The target is the flagellar assembly factor FliW from Campylobacterales.

Target sequence: MKLKIVSPILGFESVKEVHFSPIDDFFSRIENEPISFTLIRPERLRQYAFEIPLFYKDLLQAQSDEDLEVYTIITVYKPIEKSTVNFAAPVLINPKKGLLAQVMLDDTKYPEYGIREPIENYLGKED

Starting nanobody, numbered sequentially along the chain rather than by an antibody scheme: EVQLVESGGGVVQPGGSLRLSCVASRIDSSLLYIAWYRQTPGNQRDWLATILGNGRTGYADSVKGRFTVSRDNAKNTVYLQMNSLRPEDTALYYCRDFLGDYWGQGTLVTVSS

Predicted complex (target, then binder):
Amino acid sequence: MKLKIVSPILGFESVKEVHFSPIDDFFSRIENEPISFTLIRPERLRQYAFEIPLFYKDLLQAQSDEDLEVYTIITVYKPIEKSTVNFAAPVLINPKKGLLAQVMLDDTKYPEYGIREPIENYLGKED
Amino acid sequence: EVQLVESGGGVVQPGGSLRLSCVASRIDSSLLYIAWYRQTPGNQRDWLATILGNGRTGYADSVKGRFTVSRDNAKNTVYLQMNSLRPEDTALYYCRDFLGDYWGQGTLVTVSS
Repeated sequence: MKLKIVSPILGFESVKEVHFSPIDDFFSRIENEPISFTLIRPERLRQYAFEIPLFYKDLLQAQSDEDLEVYTIITVYKPIEKSTVNFAAPVLINPKKGLLAQVMLDDTKYPEYGIREPIENYLGKED
Repeated sequence: EVQLVESGGGVVQPGGSLRLSCVASRIDSSLLYIAWYRQTPGNQRDWLATILGNGRTGYADSVKGRFTVSRDNAKNTVYLQMNSLRPEDTALYYCRDFLGDYWGQGTLVTVSS
């Protein structure tokens, strides 16, 4: 599925479009060669909720929150258990409109959501 | 580097069962994410089941209720139990460590009468 980026991915502002591919119930990938990002649904890892700012809902052409899917970016490191999840900057996708935006959460409202949290803290734990 | 080795494939009659194994070659692999895929000739690999290090599982609709993924951390092994096998389940079966981008070599399952 082809997605237009309407709010840039931090550090990759020149990337305006990606191809989205689901992998399974947990992981997906977005890519525009040579750039690739691994996404995970954050609710699969932890309790995760935030109020979506109206500005981003307008950019994503969402009529309600149900139009949007929420993802977080994984940065893969070696060894694998050192890989990190960016819970502070979720990626929102409107699949009906083919739109993607990265949202920077207010750290005073959501201090519990870190930018580089080790994935092993969540994959090796039972909820 | 991690090598994954699948085993347990073979020939089985329709309605039969098989258990596939996926073993990591290195003990320091945490197996945080192992998924099973299958591939028929001329087609891309299809996702079947995933198990996370925290024990959570997910299944494709085509195999829900027939296939079960499980793990034995002491043996560094993930299993795929396949029940009520059908001729359309005939394929080459792979395990994958997605985070480390590792695939196994595949194990062949043939379901034929």

All structures and outcomes here come from computer predictions of the interface, and none has been measured at the bench.

The first variant makes the change L52R in the nanobody's CDR2, where leucine packs against the target's F26 and L123. This is predicted to be harmful, and the starting design remains the baseline. The variant has no reliable binding pose, probably because a long, charged side chain is a poor partner for two hydrophobic residues.

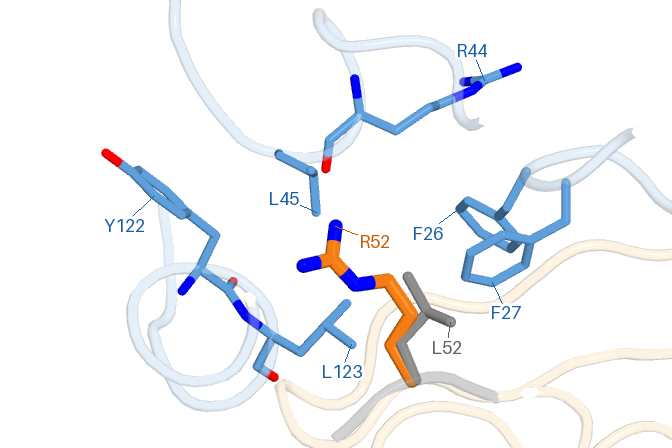
L52R laid onto the earlier design's pose near F26, F27 and L123, with the old side chain in gray, the new one in orange and target residues in blue. Only one of the repeated predictions is pictured each time, with dashes for its possible hydrogen bonds; the description keeps to bonds found in a majority of the models.

G58E, also in CDR2, replaces a glycine that only grazes the target's D25 and F26. The change is predicted to be deleterious and is dropped. No convincing complex emerges. Glutamate may be too bulky for a spot this close to the target, and its negative charge could be repelled by D25.

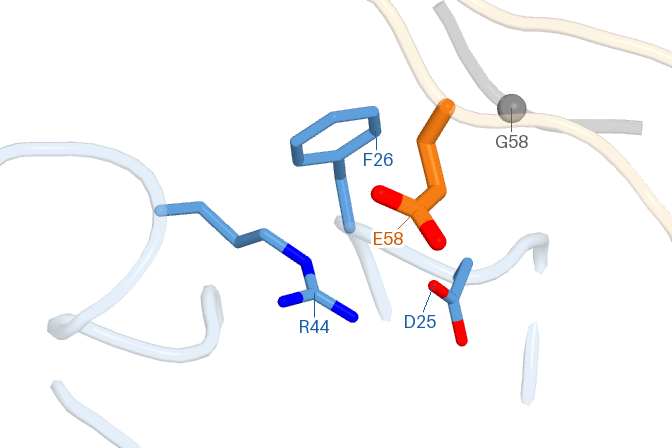
G58E beside the target's D25, F26 and R44.

L52I swaps the leucine resting on the target's F26 and L123 for its isomer. It is predicted to be harmful, so leucine stays. The nanobody's placement becomes uncertain even though size and hydrophobicity are preserved. Isoleucine branches closer to the backbone than leucine does, which suggests that shape matters at this contact.

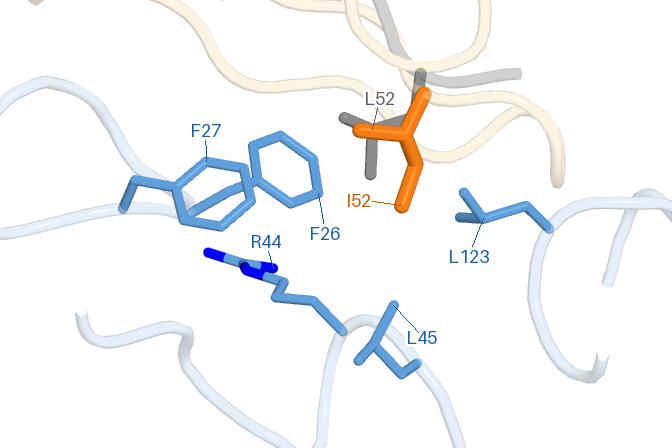
L52I with the target's F26, F27 and L123 among its neighbors.

G55N adds a side chain to a CDR2 position that has no consistent contact with the target. The change is predicted to be beneficial, and this variant becomes the baseline. N55 makes no consistent contact either, so the interface does not explain the gain. Asparagine tolerates many of the turn conformations that glycine adopts while being less flexible, and it may steady the loop.

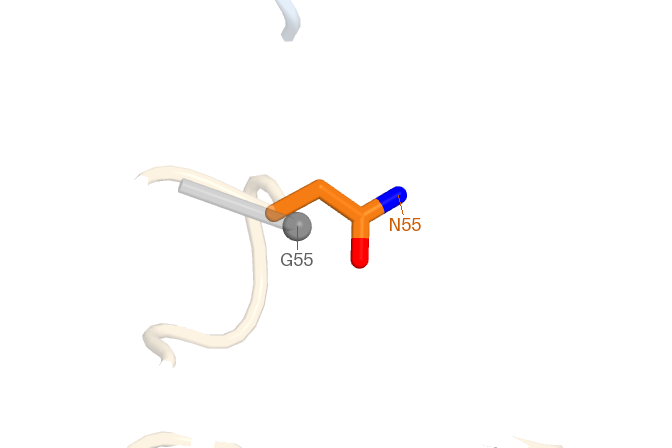
G55N, with no target residue close enough to be drawn.

In CDR1, L32Q replaces a leucine that lies against the target's I80, E81 and L123. This is predicted to be strongly harmful and is not kept. The variant lacks a dependable pose. One possibility is that glutamine pushes a polar amide against I80 and L123, whose side chains cannot satisfy its hydrogen-bonding groups.

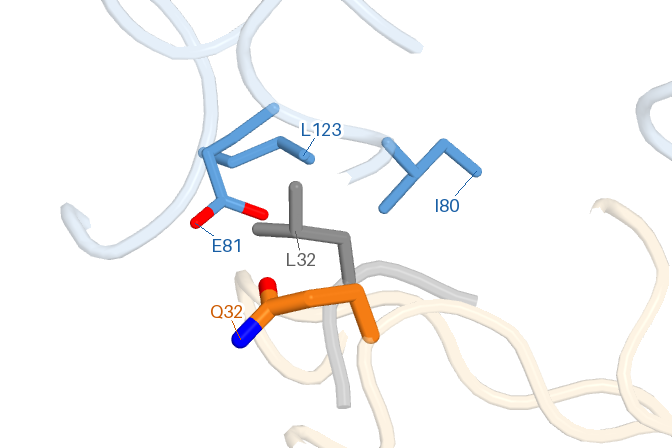
L32Q next to the target's I80, E81 and L123.

With L52M, the leucine packed against the target's F26 and L123 becomes a methionine. The substitution is predicted to be deleterious, and the baseline stands. Again the complex cannot be modelled with confidence. Methionine is hydrophobic, but its flexible, unbranched chain may fill the space less snugly than leucine's forked tip.

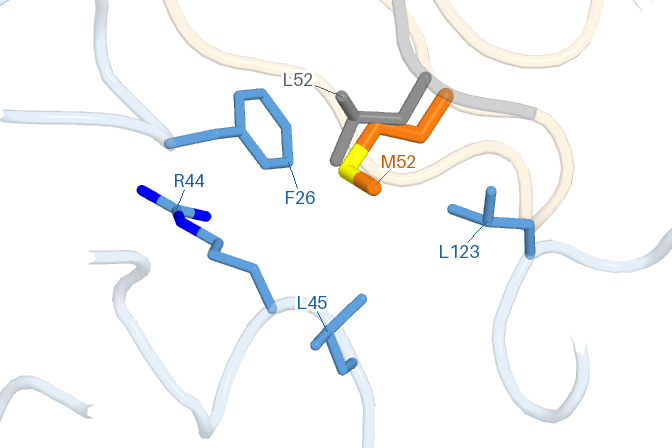
L52M near the target's F26, L45 and L123.

L99S puts a small polar residue in CDR3, where the baseline's leucine leans on the target's I80. It is predicted to be helpful and joins G55N in the baseline. S99 only brushes the target's V76, K78 and I80, but the neighboring binder residue F98 now packs against V76 and I80, and the binder's S30 gains a hydrogen bond to the target's E81. A smaller residue at 99 probably lets the aromatic ring settle onto this hydrophobic patch, so the benefit may lie in the room it gives a neighbor.

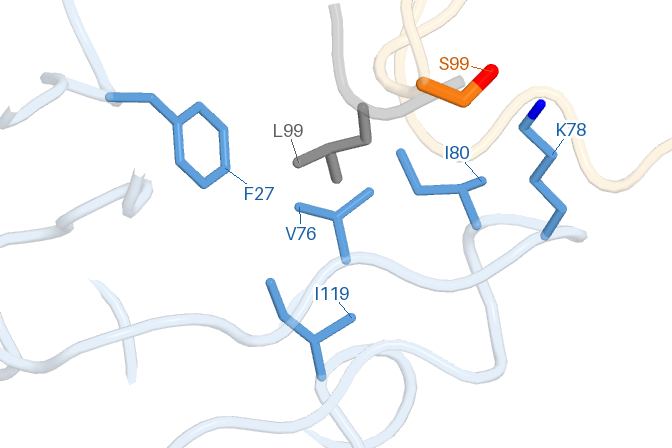
L99S facing the target's V76, K78 and I80.

F98N changes that CDR3 phenylalanine, which contacts the target's F27, T38, V76 and I80. The change is predicted to be highly deleterious, and F98 is retained. No trustworthy pose remains. Asparagine is smaller and polar, and it probably cannot cover the largely nonpolar surface that the ring spans.

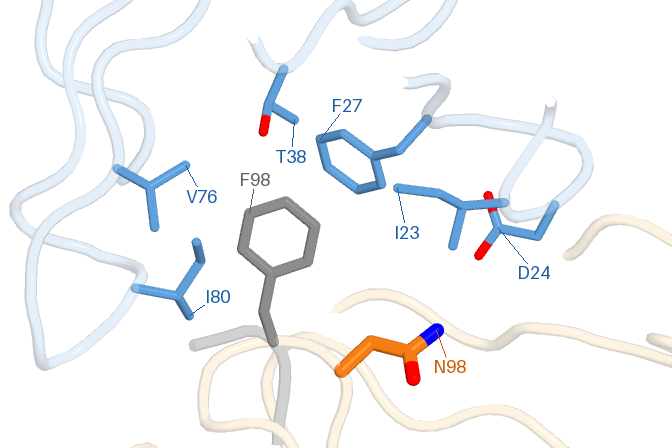
F98N among the target's F27, T38, V76 and I80.

Y59H alters a CDR2 residue whose backbone forms a hydrogen bond with the target's D25. This is predicted to be neutral, so the baseline keeps its tyrosine. H59 makes the same bond, as one would expect when the contact uses main-chain atoms that both residues share.

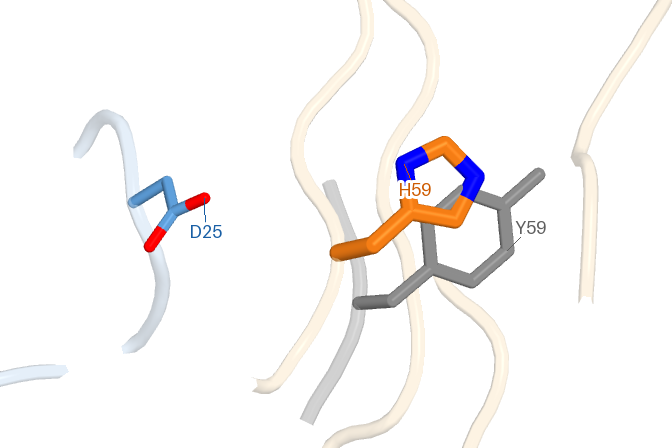
Y59H alongside the target's D25.

F98I puts an aliphatic side chain in place of the ring that sits on the target's F27, T38, V76 and I80. It is predicted to be very harmful and is set aside. As with asparagine, the binding pose is unresolved. Hydrophobicity alone therefore seems insufficient here, and the patch probably needs the reach and flat face of an aromatic ring, particularly against F27.

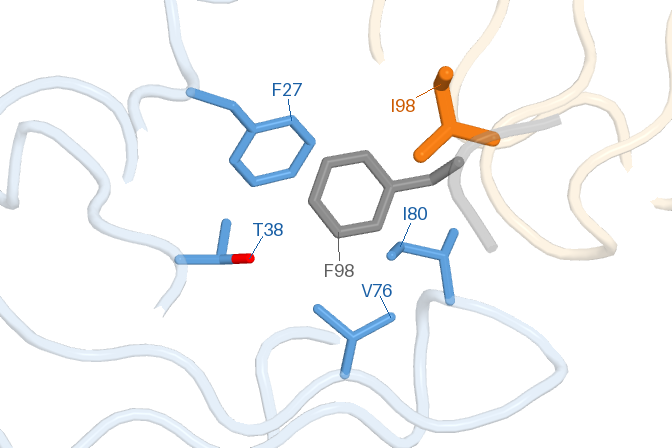
F98I with the target's F27, T38, V76 and I80.

L52F brings an aromatic ring to the position where leucine meets the target's F26 and L123. The change is predicted to be strongly deleterious, leaving the baseline as it was. The nanobody has no well-defined placement, perhaps because the larger, rigid ring crowds the site. Together with isoleucine and methionine, this points to a space closely fitted to leucine.

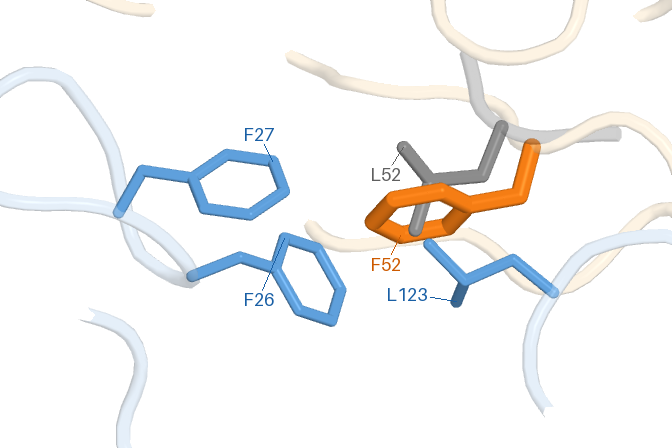
L52F near the target's F26, F27 and L123.

N54E changes a CDR2 asparagine that hydrogen-bonds to the backbone of the target's Y122, packs against L123 and shares a backbone-to-backbone hydrogen bond with it. This is predicted to be highly beneficial, and it enters the baseline alongside G55N and L99S. E54 keeps the backbone bond to L123, gives up the bond to Y122 and now packs against the target's G124 and K125. Nearby, the binder's N55 gains a hydrogen bond to the backbone of the target's E126, while the binder's R56 gains bonds to the backbones of the target's L45 and Y122. The binder's L32 loses a contact with the target's E120.

The likely explanation is that CDR2 sits better along the target's C-terminal stretch, with several residues sharing the work. The positive charge of K125 may also suit glutamate, although no salt bridge between them is evident.

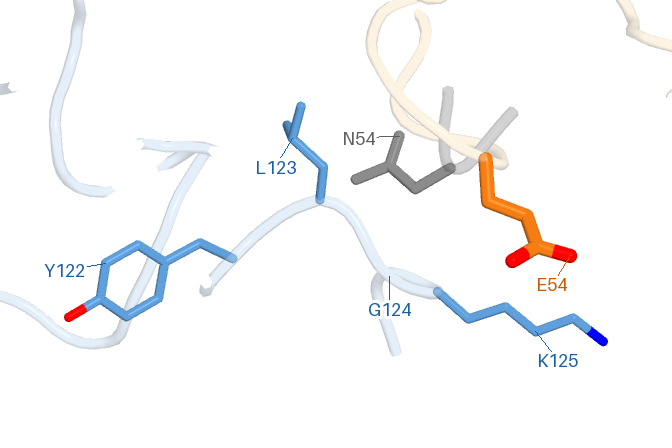
N54E beside the target's Y122, L123, G124 and K125.

Y59K places a lysine at the position whose backbone bonds to the target's D25. It is predicted to be harmless but brings no clear gain, and it is not adopted. The backbone bond persists, and the new positive charge finds no additional contact, even with an aspartate nearby.

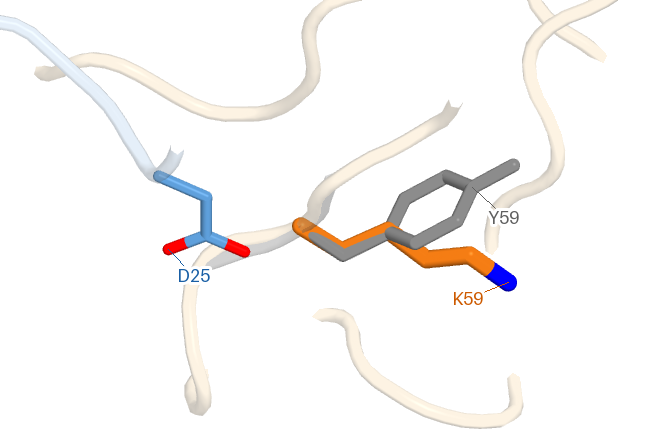
Y59K next to the target's D25.

Y59R replaces the same tyrosine, again linked to the target's D25 through its main chain. The change is predicted to be neutral, and Y59 stays. R59 preserves that bond, and elsewhere the binder's S99 picks up packing against the target's K78 without an evident benefit. Tyrosine, histidine, lysine and arginine all fare alike, suggesting that this side chain contributes little to the interface.

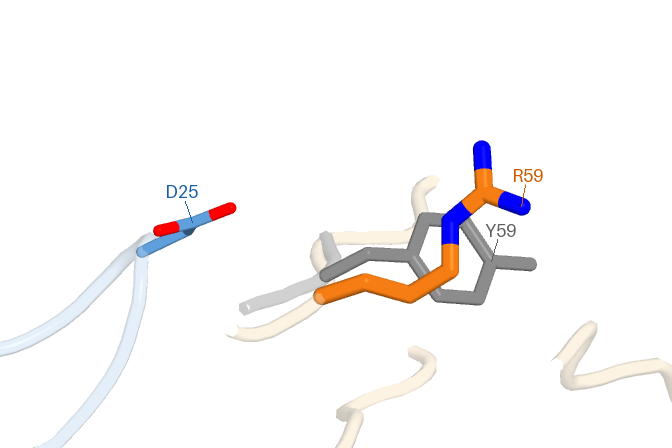
Y59R with the target's D25.

L32G removes the side chain of the CDR1 leucine, which in the current baseline packs only against the target's E81. This is predicted to be harmless, though with no advantage to carry forward. G32 makes only glancing contact with the target's I80 and E81. In CDR2, E54 loses its packing on the target's K125, and N55 and R56 lose their bonds to the backbones of the target's E126 and G124, respectively.

Leucine's packing thus seems dispensable in this design. The earlier glutamine may have done harm by adding an ill-suited group, but it was tried on a different baseline, where L32 also touched I80 and L123, so the comparison is imperfect.

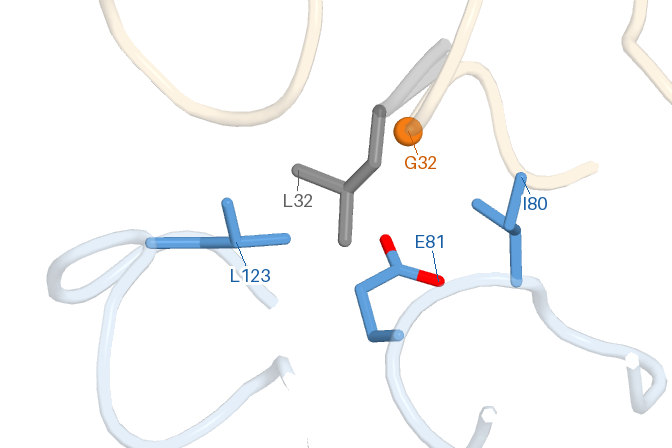
L32G near the target's I80, E81 and L123.

L52D introduces an acidic residue where leucine now packs against the target's F26, F27 and L123. The change is predicted to be severely harmful and is discarded. No credible pose is found. Aspartate is short and charged, so it would probably give up the hydrophobic packing and also pay a penalty for shedding water among nonpolar neighbors.

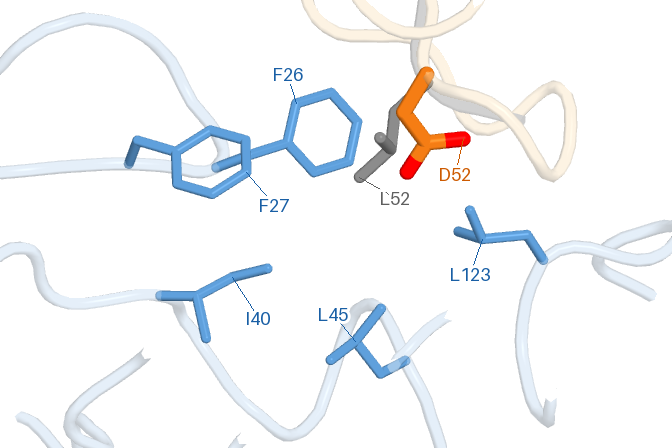
L52D laid onto the earlier design's pose, near the target's F26, F27 and L123.

N55G restores the original glycine at a position where asparagine now packs against the target's K125 and hydrogen-bonds to the backbone of E126. The reversal is predicted to be strongly deleterious, so N55 stays. G55 has no lasting contact with the target, and its neighbors suffer too: L52 loses its packing on the target's L123, E54 its packing on K125, and R56 its bond to the backbone of L45. The binder gains contacts from L32 to the target's I80 and E120, and a backbone bond from G53 to L123, but these evidently do not compensate.

Asparagine is favored over glycine both before and after it acquires contacts of its own. That fits a role in shaping CDR2, now reinforced by direct interaction with the target.

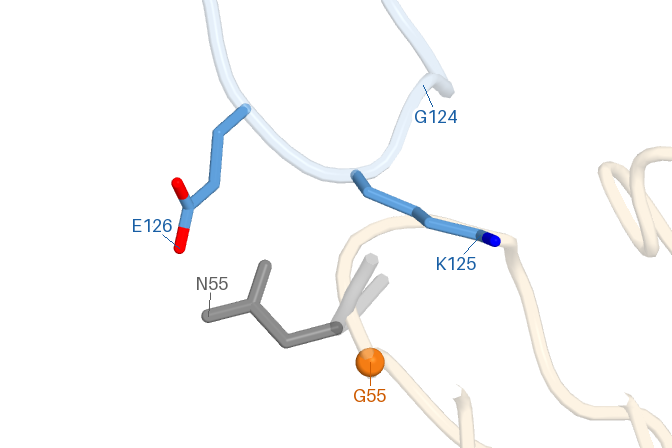
N55G beside the target's G124, K125 and E126.

The best design overall carries N54E, G55N and L99S. It is predicted to be a large improvement on the start, and its interface is modelled with confidence.

Final sequence: EVQLVESGGGVVQPGGSLRLSCVASRIDSSLLYIAWYRQTPGNQRDWLATILGENRTGYADSVKGRFTVSRDNAKNTVYLQMNSLRPEDTALYYCRDFSGDYWGQGTLVTVSS

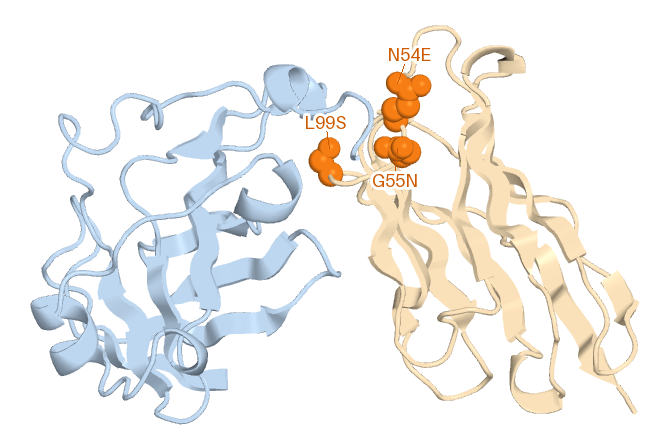
The whole final complex, with the target in pale blue, the binder in pale orange and the side chains that differ from the start as orange spheres.

Against FliW, the predictions favor a binder with well-fitted hydrophobic anchors at positions 52 and 98. Position 52 wants leucine against the target's F26, F27 and L123, and the charged, larger and differently shaped replacements tried all do worse. Position 98 wants phenylalanine across the target's I23, F27, V76 and I80, with a small neighbor such as serine at 99 apparently giving it room.

The predictions also favor a CDR2 that follows the target's backbone from Y122 to E126. Glutamate at 54 and asparagine at 55 support this arrangement, in which the binder's R56 bonds to the main chain of the target's R44, L45, Y122 and G124. The binder's Y33 and T50 hydrogen-bond to the target's D24, and its W47 packs against D24 and D25. These residues and R56 were never varied, so their importance is inferred from their contacts alone.

There is more freedom at position 59, which binds through its backbone, and position 32 tolerates glycine in the final design. Beyond preserving the anchors, the predictions favor avoiding glutamine at 32, glycine at 55 and glutamate at 58, close to the target's acidic D25.